Changing a nanobody against outer membrane porin F

An isoleucine on a beta strand, with a glutamate on one side and a lysine on the other, lay at the centre of this site on outer membrane porin F from Candidatus Venteria ishoeyi. Every structure and outcome here, and so every statement about binding, was computed rather than measured.

Target sequence: MKLDELANVFTKYPENIITLEGHTDSDGSDAYNQKLSEQRAAAIERYLRHKNLNIARLTSVGYGESHPIASNATASGKAQNRRVEIKISVDPKRVPQTGVPQGTPYN

Starting nanobody: QVQLQESGGGLVQAGGSLRLSCAASGSLLSLYNTDWDRQAPGKQRELVATIKKDGSTYYADSVKGRFTISRDNAKNTVYLQMNSLKPEDTAVYYCNATDNFLEGLNLAYWGQGTQVTVSS

Co-folded model of the target and the binder:
Amino acid sequence: MKLDELANVFTKYPENIITLEGHTDSDGSDAYNQKLSEQRAAAIERYLRHKNLNIARLTSVGYGESHPIASNATASGKAQNRRVEIKISVDPKRVPQTGVPQGTPYN
Amino acid sequence: QVQLQESGGGLVQAGGSLRLSCAASGSLLSLYNTDWDRQAPGKQRELVATIKKDGSTYYADSVKGRFTISRDNAKNTVYLQMNSLKPEDTAVYYCNATDNFLEGLNLAYWGQGTQVTVSS
């Protein structure tokens, strides 16, 4: 399954920081949407950890309706806002420190 | 997995201009929605501009009319042209490439960021 493949990718790149960000559209109360967004992100986190317990840099947060990526005035925009984003970034502190200069040779 | 490298940041006087670049490898940016986000110290990250797969664009109100996002598919690069810069534009600017991985689940690959500092 695609999520299983993603879990494997996360173990291959331990320098990655992975944040699961939950989001909602603007329907419903702010409090309800905050809880819903947290629950969505946590469900994905639980699944990934069940598949691979060694994912070291995985966290989840909810943003409720506060971070739209599309208009909440349309059904299509609301559908895009109802999402979990898997944010993948590189932790600069996890760059190898074995005395190799910046710009490590690739030959 | 797509990898992103931002460049073009630096120190600039208010009223000046900078052009940020987001060069991609490992995949084509034309397959992703590409965003520029920014985060100033102690502040919440905000979406600045997006260019979608189909070429349509979106801008935050705070930058509309001053910033322009564009994509050069031949160079596999997305740009952010920043004009009429203000001190409040000072932030680390991040490029990210987003795709729908599953219904309701997006995958976003983020670069390391480039610092933009606007002096008064």

Numbering is sequential along each chain, with no antibody scheme. In the starting model, the binder's Gly104, Asn106 and Ala108 in CDR3, plus framework Trp110, made backbone hydrogen bonds along the target strand at Val84, Ile86 and Ile88. The binder's Phe101 and Leu102 leaned on a target helix carrying Lys2, Leu3 and Leu6. All changes below were to the binder, and the starting design was the initial running best.

Trial 1, p.Tyr109Lys, came out behind the running best in the prediction. This CDR3 tyrosine had rested against the target's Ile88, and the variant could not be placed reliably. A flexible, charged chain is probably a poor substitute for a ring beside that hydrocarbon side chain.

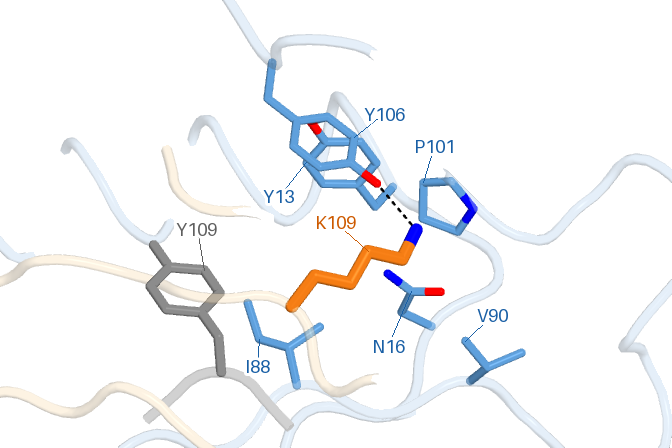
Close-up of p.Tyr109Lys near target Tyr13, Ile88 and Val90, with the old side chain gray, the new one orange and target residues blue. Dashes in these pictures mark polar contacts in a single prediction; the text follows the consensus of the predictions, so the two can differ.

In trial 2, p.Leu105Val + p.Leu107Asn + p.Tyr109Phe finished behind in the prediction. Leu105 had covered the target's Val84 and Ile86, and Leu107 its Leu6, Ile86 and Ile88. Shortening one leucine and making the other polar may have weakened this hydrophobic cluster, but the binding mode was uncertain and no single change could be blamed.

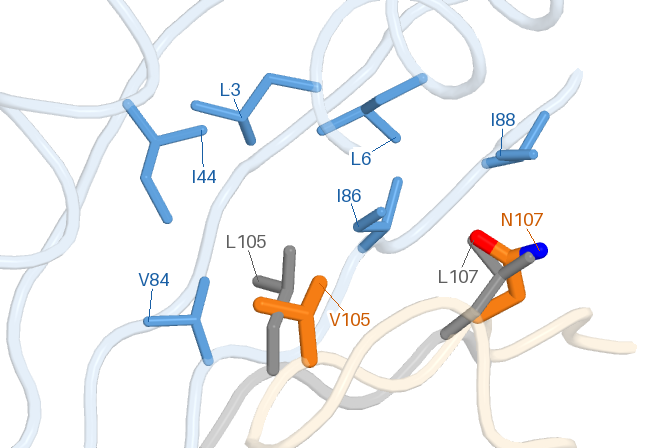
p.Leu105Val and p.Leu107Asn with target Leu6, Val84, Ile86 and Ile88.

Trial 3 combined p.Phe101Lys + p.Leu107Glu + p.Ala108Met and came out behind, with no dependable predicted placement. Phe101 had lain against the target's Lys2 and Leu6, so both it and Leu107 were replaced by charged residues next to Leu6. Burying charge is costly, although the larger side chain at 108 may also have mattered.

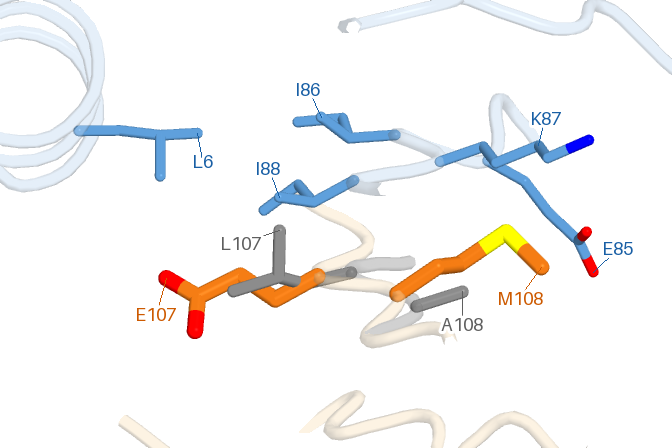
p.Ala108Met and p.Leu107Glu, overlaid on the earlier pose, with target Leu6 and Glu85 to Ile88.

The prediction also put trial 4, p.Phe101Met + p.Leu105Met + p.Leu107Phe, behind. All the replacements were hydrophobic, yet the model found no convincing arrangement. The target surface formed by Leu6, Val84 and Ile86 may therefore select for shape as well as greasiness.

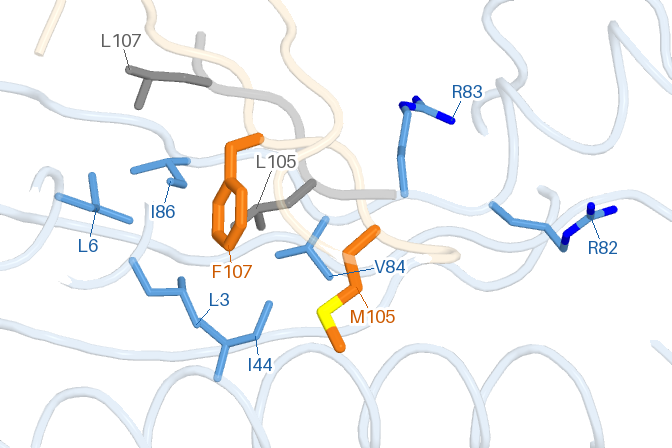
p.Leu107Phe and p.Leu105Met with target Leu3, Leu6, Val84 and Ile86.

Trial 5, p.Tyr109Met, fell behind in the prediction and left the docking uncertain. Methionine could in principle lie against the target's Ile88 as tyrosine had, so the charge of the earlier lysine was probably not the whole problem.

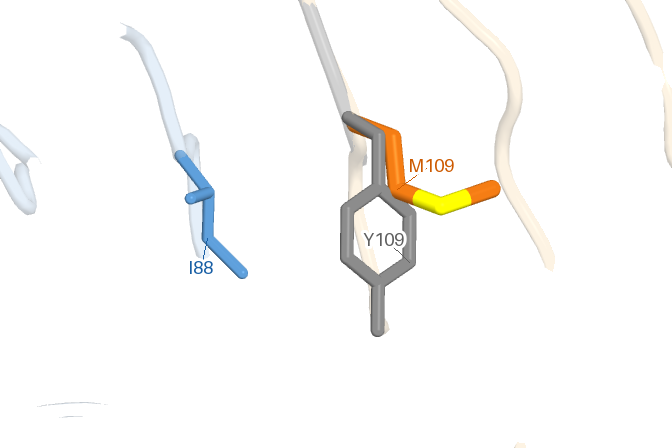
p.Tyr109Met, overlaid on the earlier pose, beside target Ile88.

With p.Phe101Leu + p.Leu102Met + p.Leu107Asn, trial 6 came out behind in the prediction. The changes altered both residues facing the target's Lys2 and put an amide where leucine had bridged helix and strand. Without a trustworthy pose, their effects could not be separated.

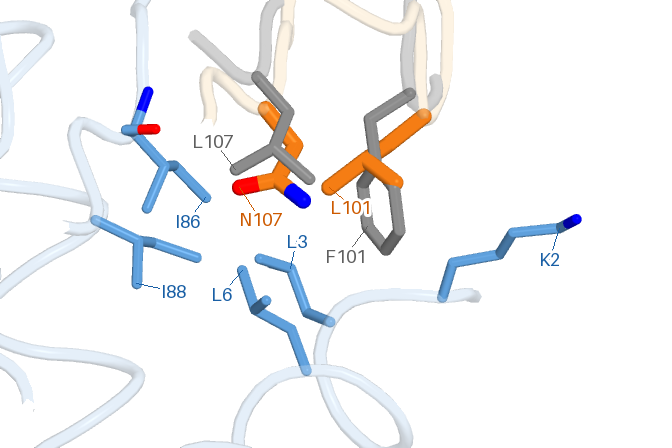
p.Phe101Leu and p.Leu107Asn with target Lys2, Leu6, Ile86 and Ile88.

Trial 7 tested p.Phe101His alone, and the prediction placed it behind. No reliable complex emerged. Histidine keeps a ring, but a smaller and more polar one, which presumably suited the target's Leu6 and the hydrocarbon stem of Lys2 less well.

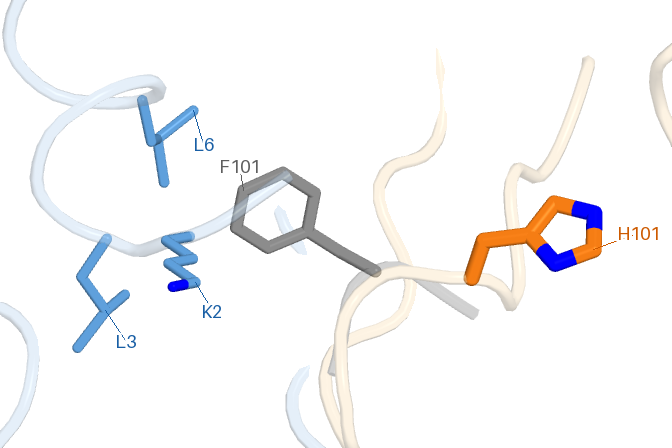
p.Phe101His with target Lys2, Leu3 and Leu6.

In trial 8, p.Phe101Tyr + p.Leu107Ile + p.Ala108Phe came out behind, again without a firm predicted position. It added a hydroxyl by the target helix, moved a side-chain branch beside Ile86, and put a bulky ring on a residue whose backbone had paired with the strand. Any of these could have disturbed the fit.

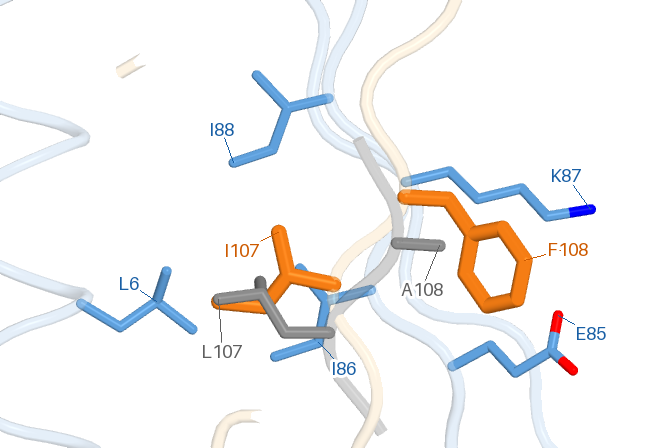
p.Ala108Phe and p.Leu107Ile with target Leu6 and Glu85 to Ile88.

Trial 9, p.Asp99Ile, came out far ahead in the prediction and became the running best. Neither side chain at this CDR3 position touched the target consistently. The pose moved and the binder's Leu107 lost its contact with the target's Ile88, so the contacts did not explain the gain. One possibility is that isoleucine, which favors extended backbones, helped organize the loop.

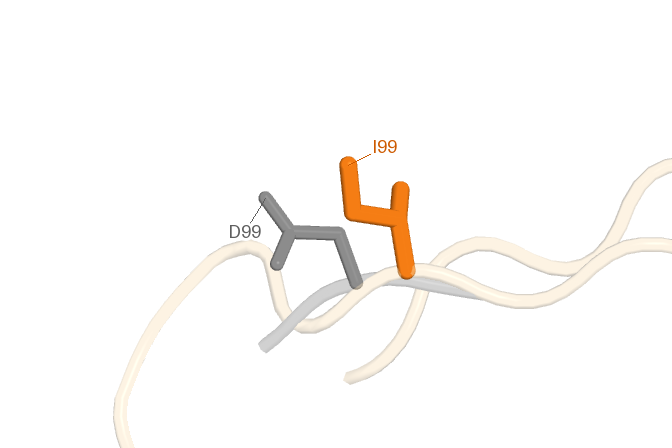
p.Asp99Ile, with no target residue close enough to draw.

On that new background, trial 10, p.Tyr109Phe, ended up behind in the prediction. The ring still met the target's Ile88, though the pose shifted. Since lysine, methionine and phenylalanine had all fallen short, both ring and hydroxyl seemed useful, although no partner for the hydroxyl was identified.

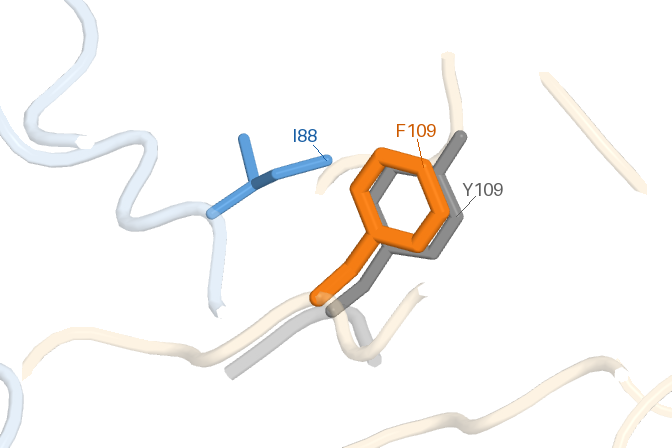
p.Tyr109Phe beside target Ile88.

Trial 11, p.Leu31Asn, came out about level in the prediction and was not kept. The pose moved, but this CDR1 position had no lasting target contact with either side chain, which may explain its tolerance.

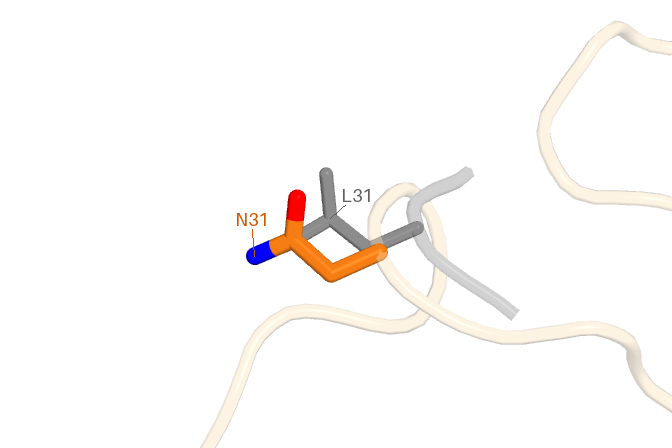
p.Leu31Asn, with no target residue within drawing range.

Trial 12, p.Leu105Tyr + p.Asn106Asp + p.Leu107Thr, dropped far behind in the prediction and could not be docked with confidence. In the running best, Asn106 lay against the target's Glu85, so aspartate would have brought like charges together. Both flanking leucines, which had covered Ile86, were replaced too, leaving the cause unresolved.

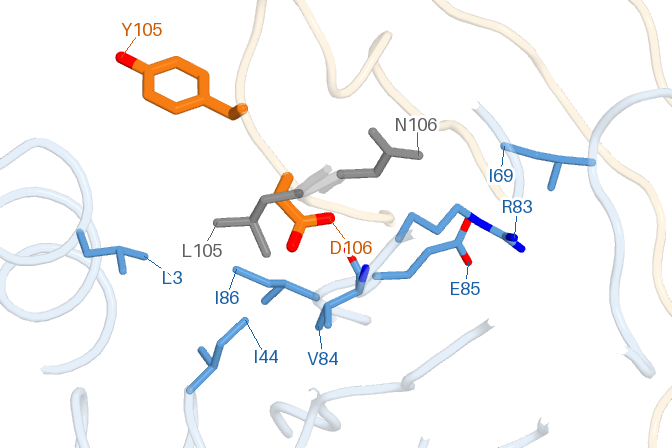
p.Asn106Asp and p.Leu105Tyr, overlaid on the earlier pose, with target Val84, Glu85 and Ile86.

For trial 13, p.Lys53Arg, the predicted outcome was about even, and the running best stayed. The change preserved a positive charge at a CDR2 position that did not engage the target steadily before or after.

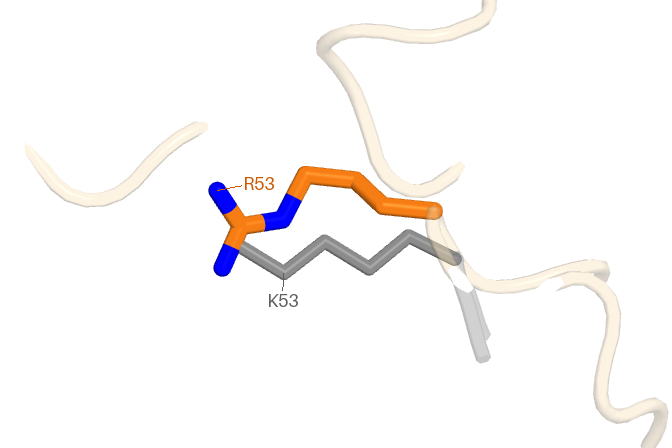
p.Lys53Arg, with no target residue near enough to show.

Trial 14, p.Phe101Asn, came out far behind in the prediction, with no settled binding mode. A small amide could hardly replace the ring's cover of the target's Lys2 and Leu6. Together with the histidine result, this suggested a need for a large nonpolar face.

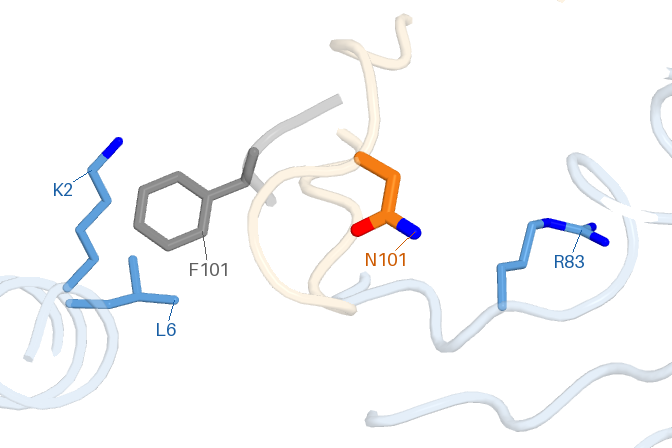
p.Phe101Asn, overlaid on the earlier pose, with target Lys2, Leu6 and Arg83.

The prediction left trial 15, p.Lys53Arg + p.Leu102Ile + p.Ala108Asp, far behind. The pose shifted, though Ile102 still touched the target's Lys2 and Asp108 kept the backbone hydrogen bonds to Ile86 and Ile88. The new carboxylate, however, pressed against the target's Glu85. Repulsion was a plausible cause, and the arginine had made little difference alone, but a cost from Ile102 could not be excluded.

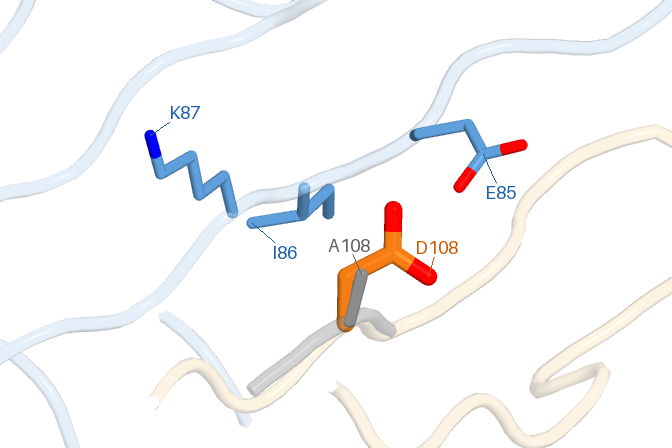
p.Ala108Asp with target Glu85, Ile86 and Lys87.

Trial 16, p.Asn106Gln, landed far behind in the prediction. The backbone bonds to the target's Val84 and Ile86 survived, but the contact with Glu85 disappeared and the pose moved. One extra methylene apparently carried the amide out of a position that suited asparagine.

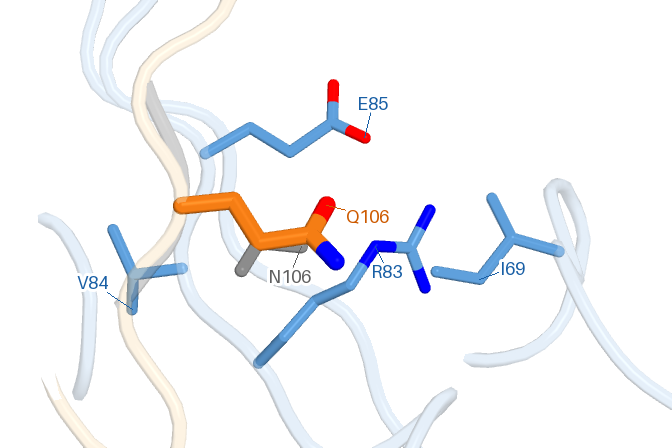
p.Asn106Gln with target Ile69, Arg83, Val84 and Glu85.

In trial 17, p.Asp35Tyr + p.Leu102Met + p.Ala108Ser came out far ahead in the prediction and became the running best. Tyr35 in CDR1 grazed the target's Ile69, where aspartate had made no steady contact, while Met102 only brushed Lys2. Ser108 retained the backbone bonds to Ile86 and Ile88, and the unchanged Asn106 gained a hydrogen bond to the target's Glu85. A small neutral serine may sit comfortably near that glutamate, but none of these changes was tested alone.

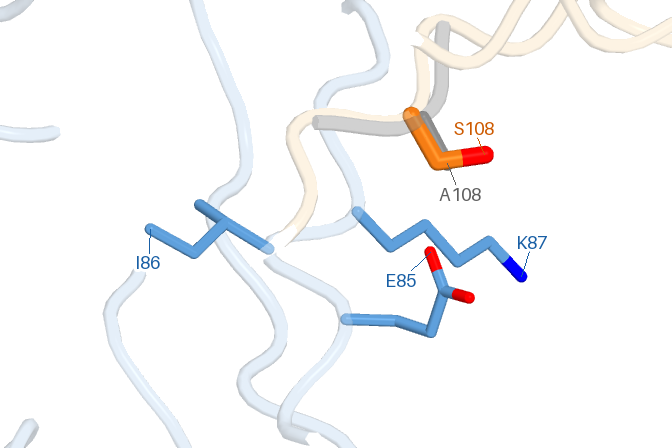
p.Ala108Ser with target Glu85, Ile86 and Lys87.

The best design overall carried p.Asp35Tyr + p.Asp99Ile + p.Leu102Met + p.Ala108Ser. It came out far ahead of the start in the prediction, with a confidently modelled interface.

Final nanobody: QVQLQESGGGLVQAGGSLRLSCAASGSLLSLYNTYWDRQAPGKQRELVATIKKDGSTYYADSVKGRFTISRDNAKNTVYLQMNSLKPEDTAVYYCNATINFMEGLNLSYWGQGTQVTVSS

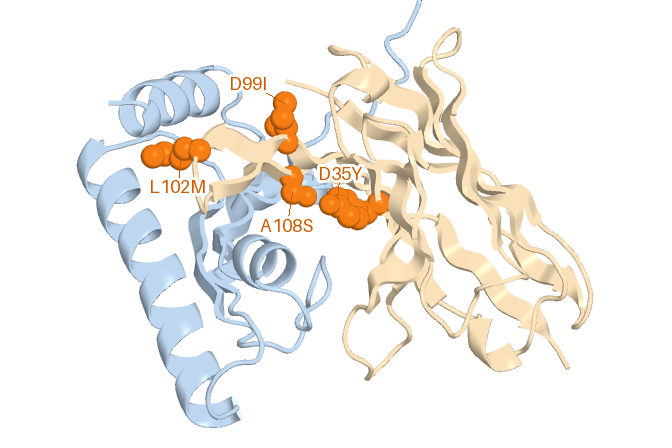
The whole final complex, with the target pale blue, the binder pale orange and side chains that differ from the start as orange spheres.

For this target, the predictions favored a binder that paired its backbone with Val84, Ile86 and Ile88 through positions 104, 106, 108 and 110. Around that pairing they favored Phe101 against the target helix, Tyr109 on the target's Ile88, and Asn106 beside its Glu85. Leucines at 105 and 107 covered the hydrophobic patch, and a small neutral residue suited 108, although these positions were only changed in combinations. Isoleucine was strongly preferred to aspartate at 99, despite making no steady contact. The binder's Arg45 kept a salt bridge to the target's Glu21 and its Trp110 lay against Lys87, but neither was varied.

The predictions argued against polar replacements for Phe101, replacing Tyr109 and lengthening Asn106. Less directly, they also argued against acidic residues near the target's Glu85 and polar ones in place of Leu107.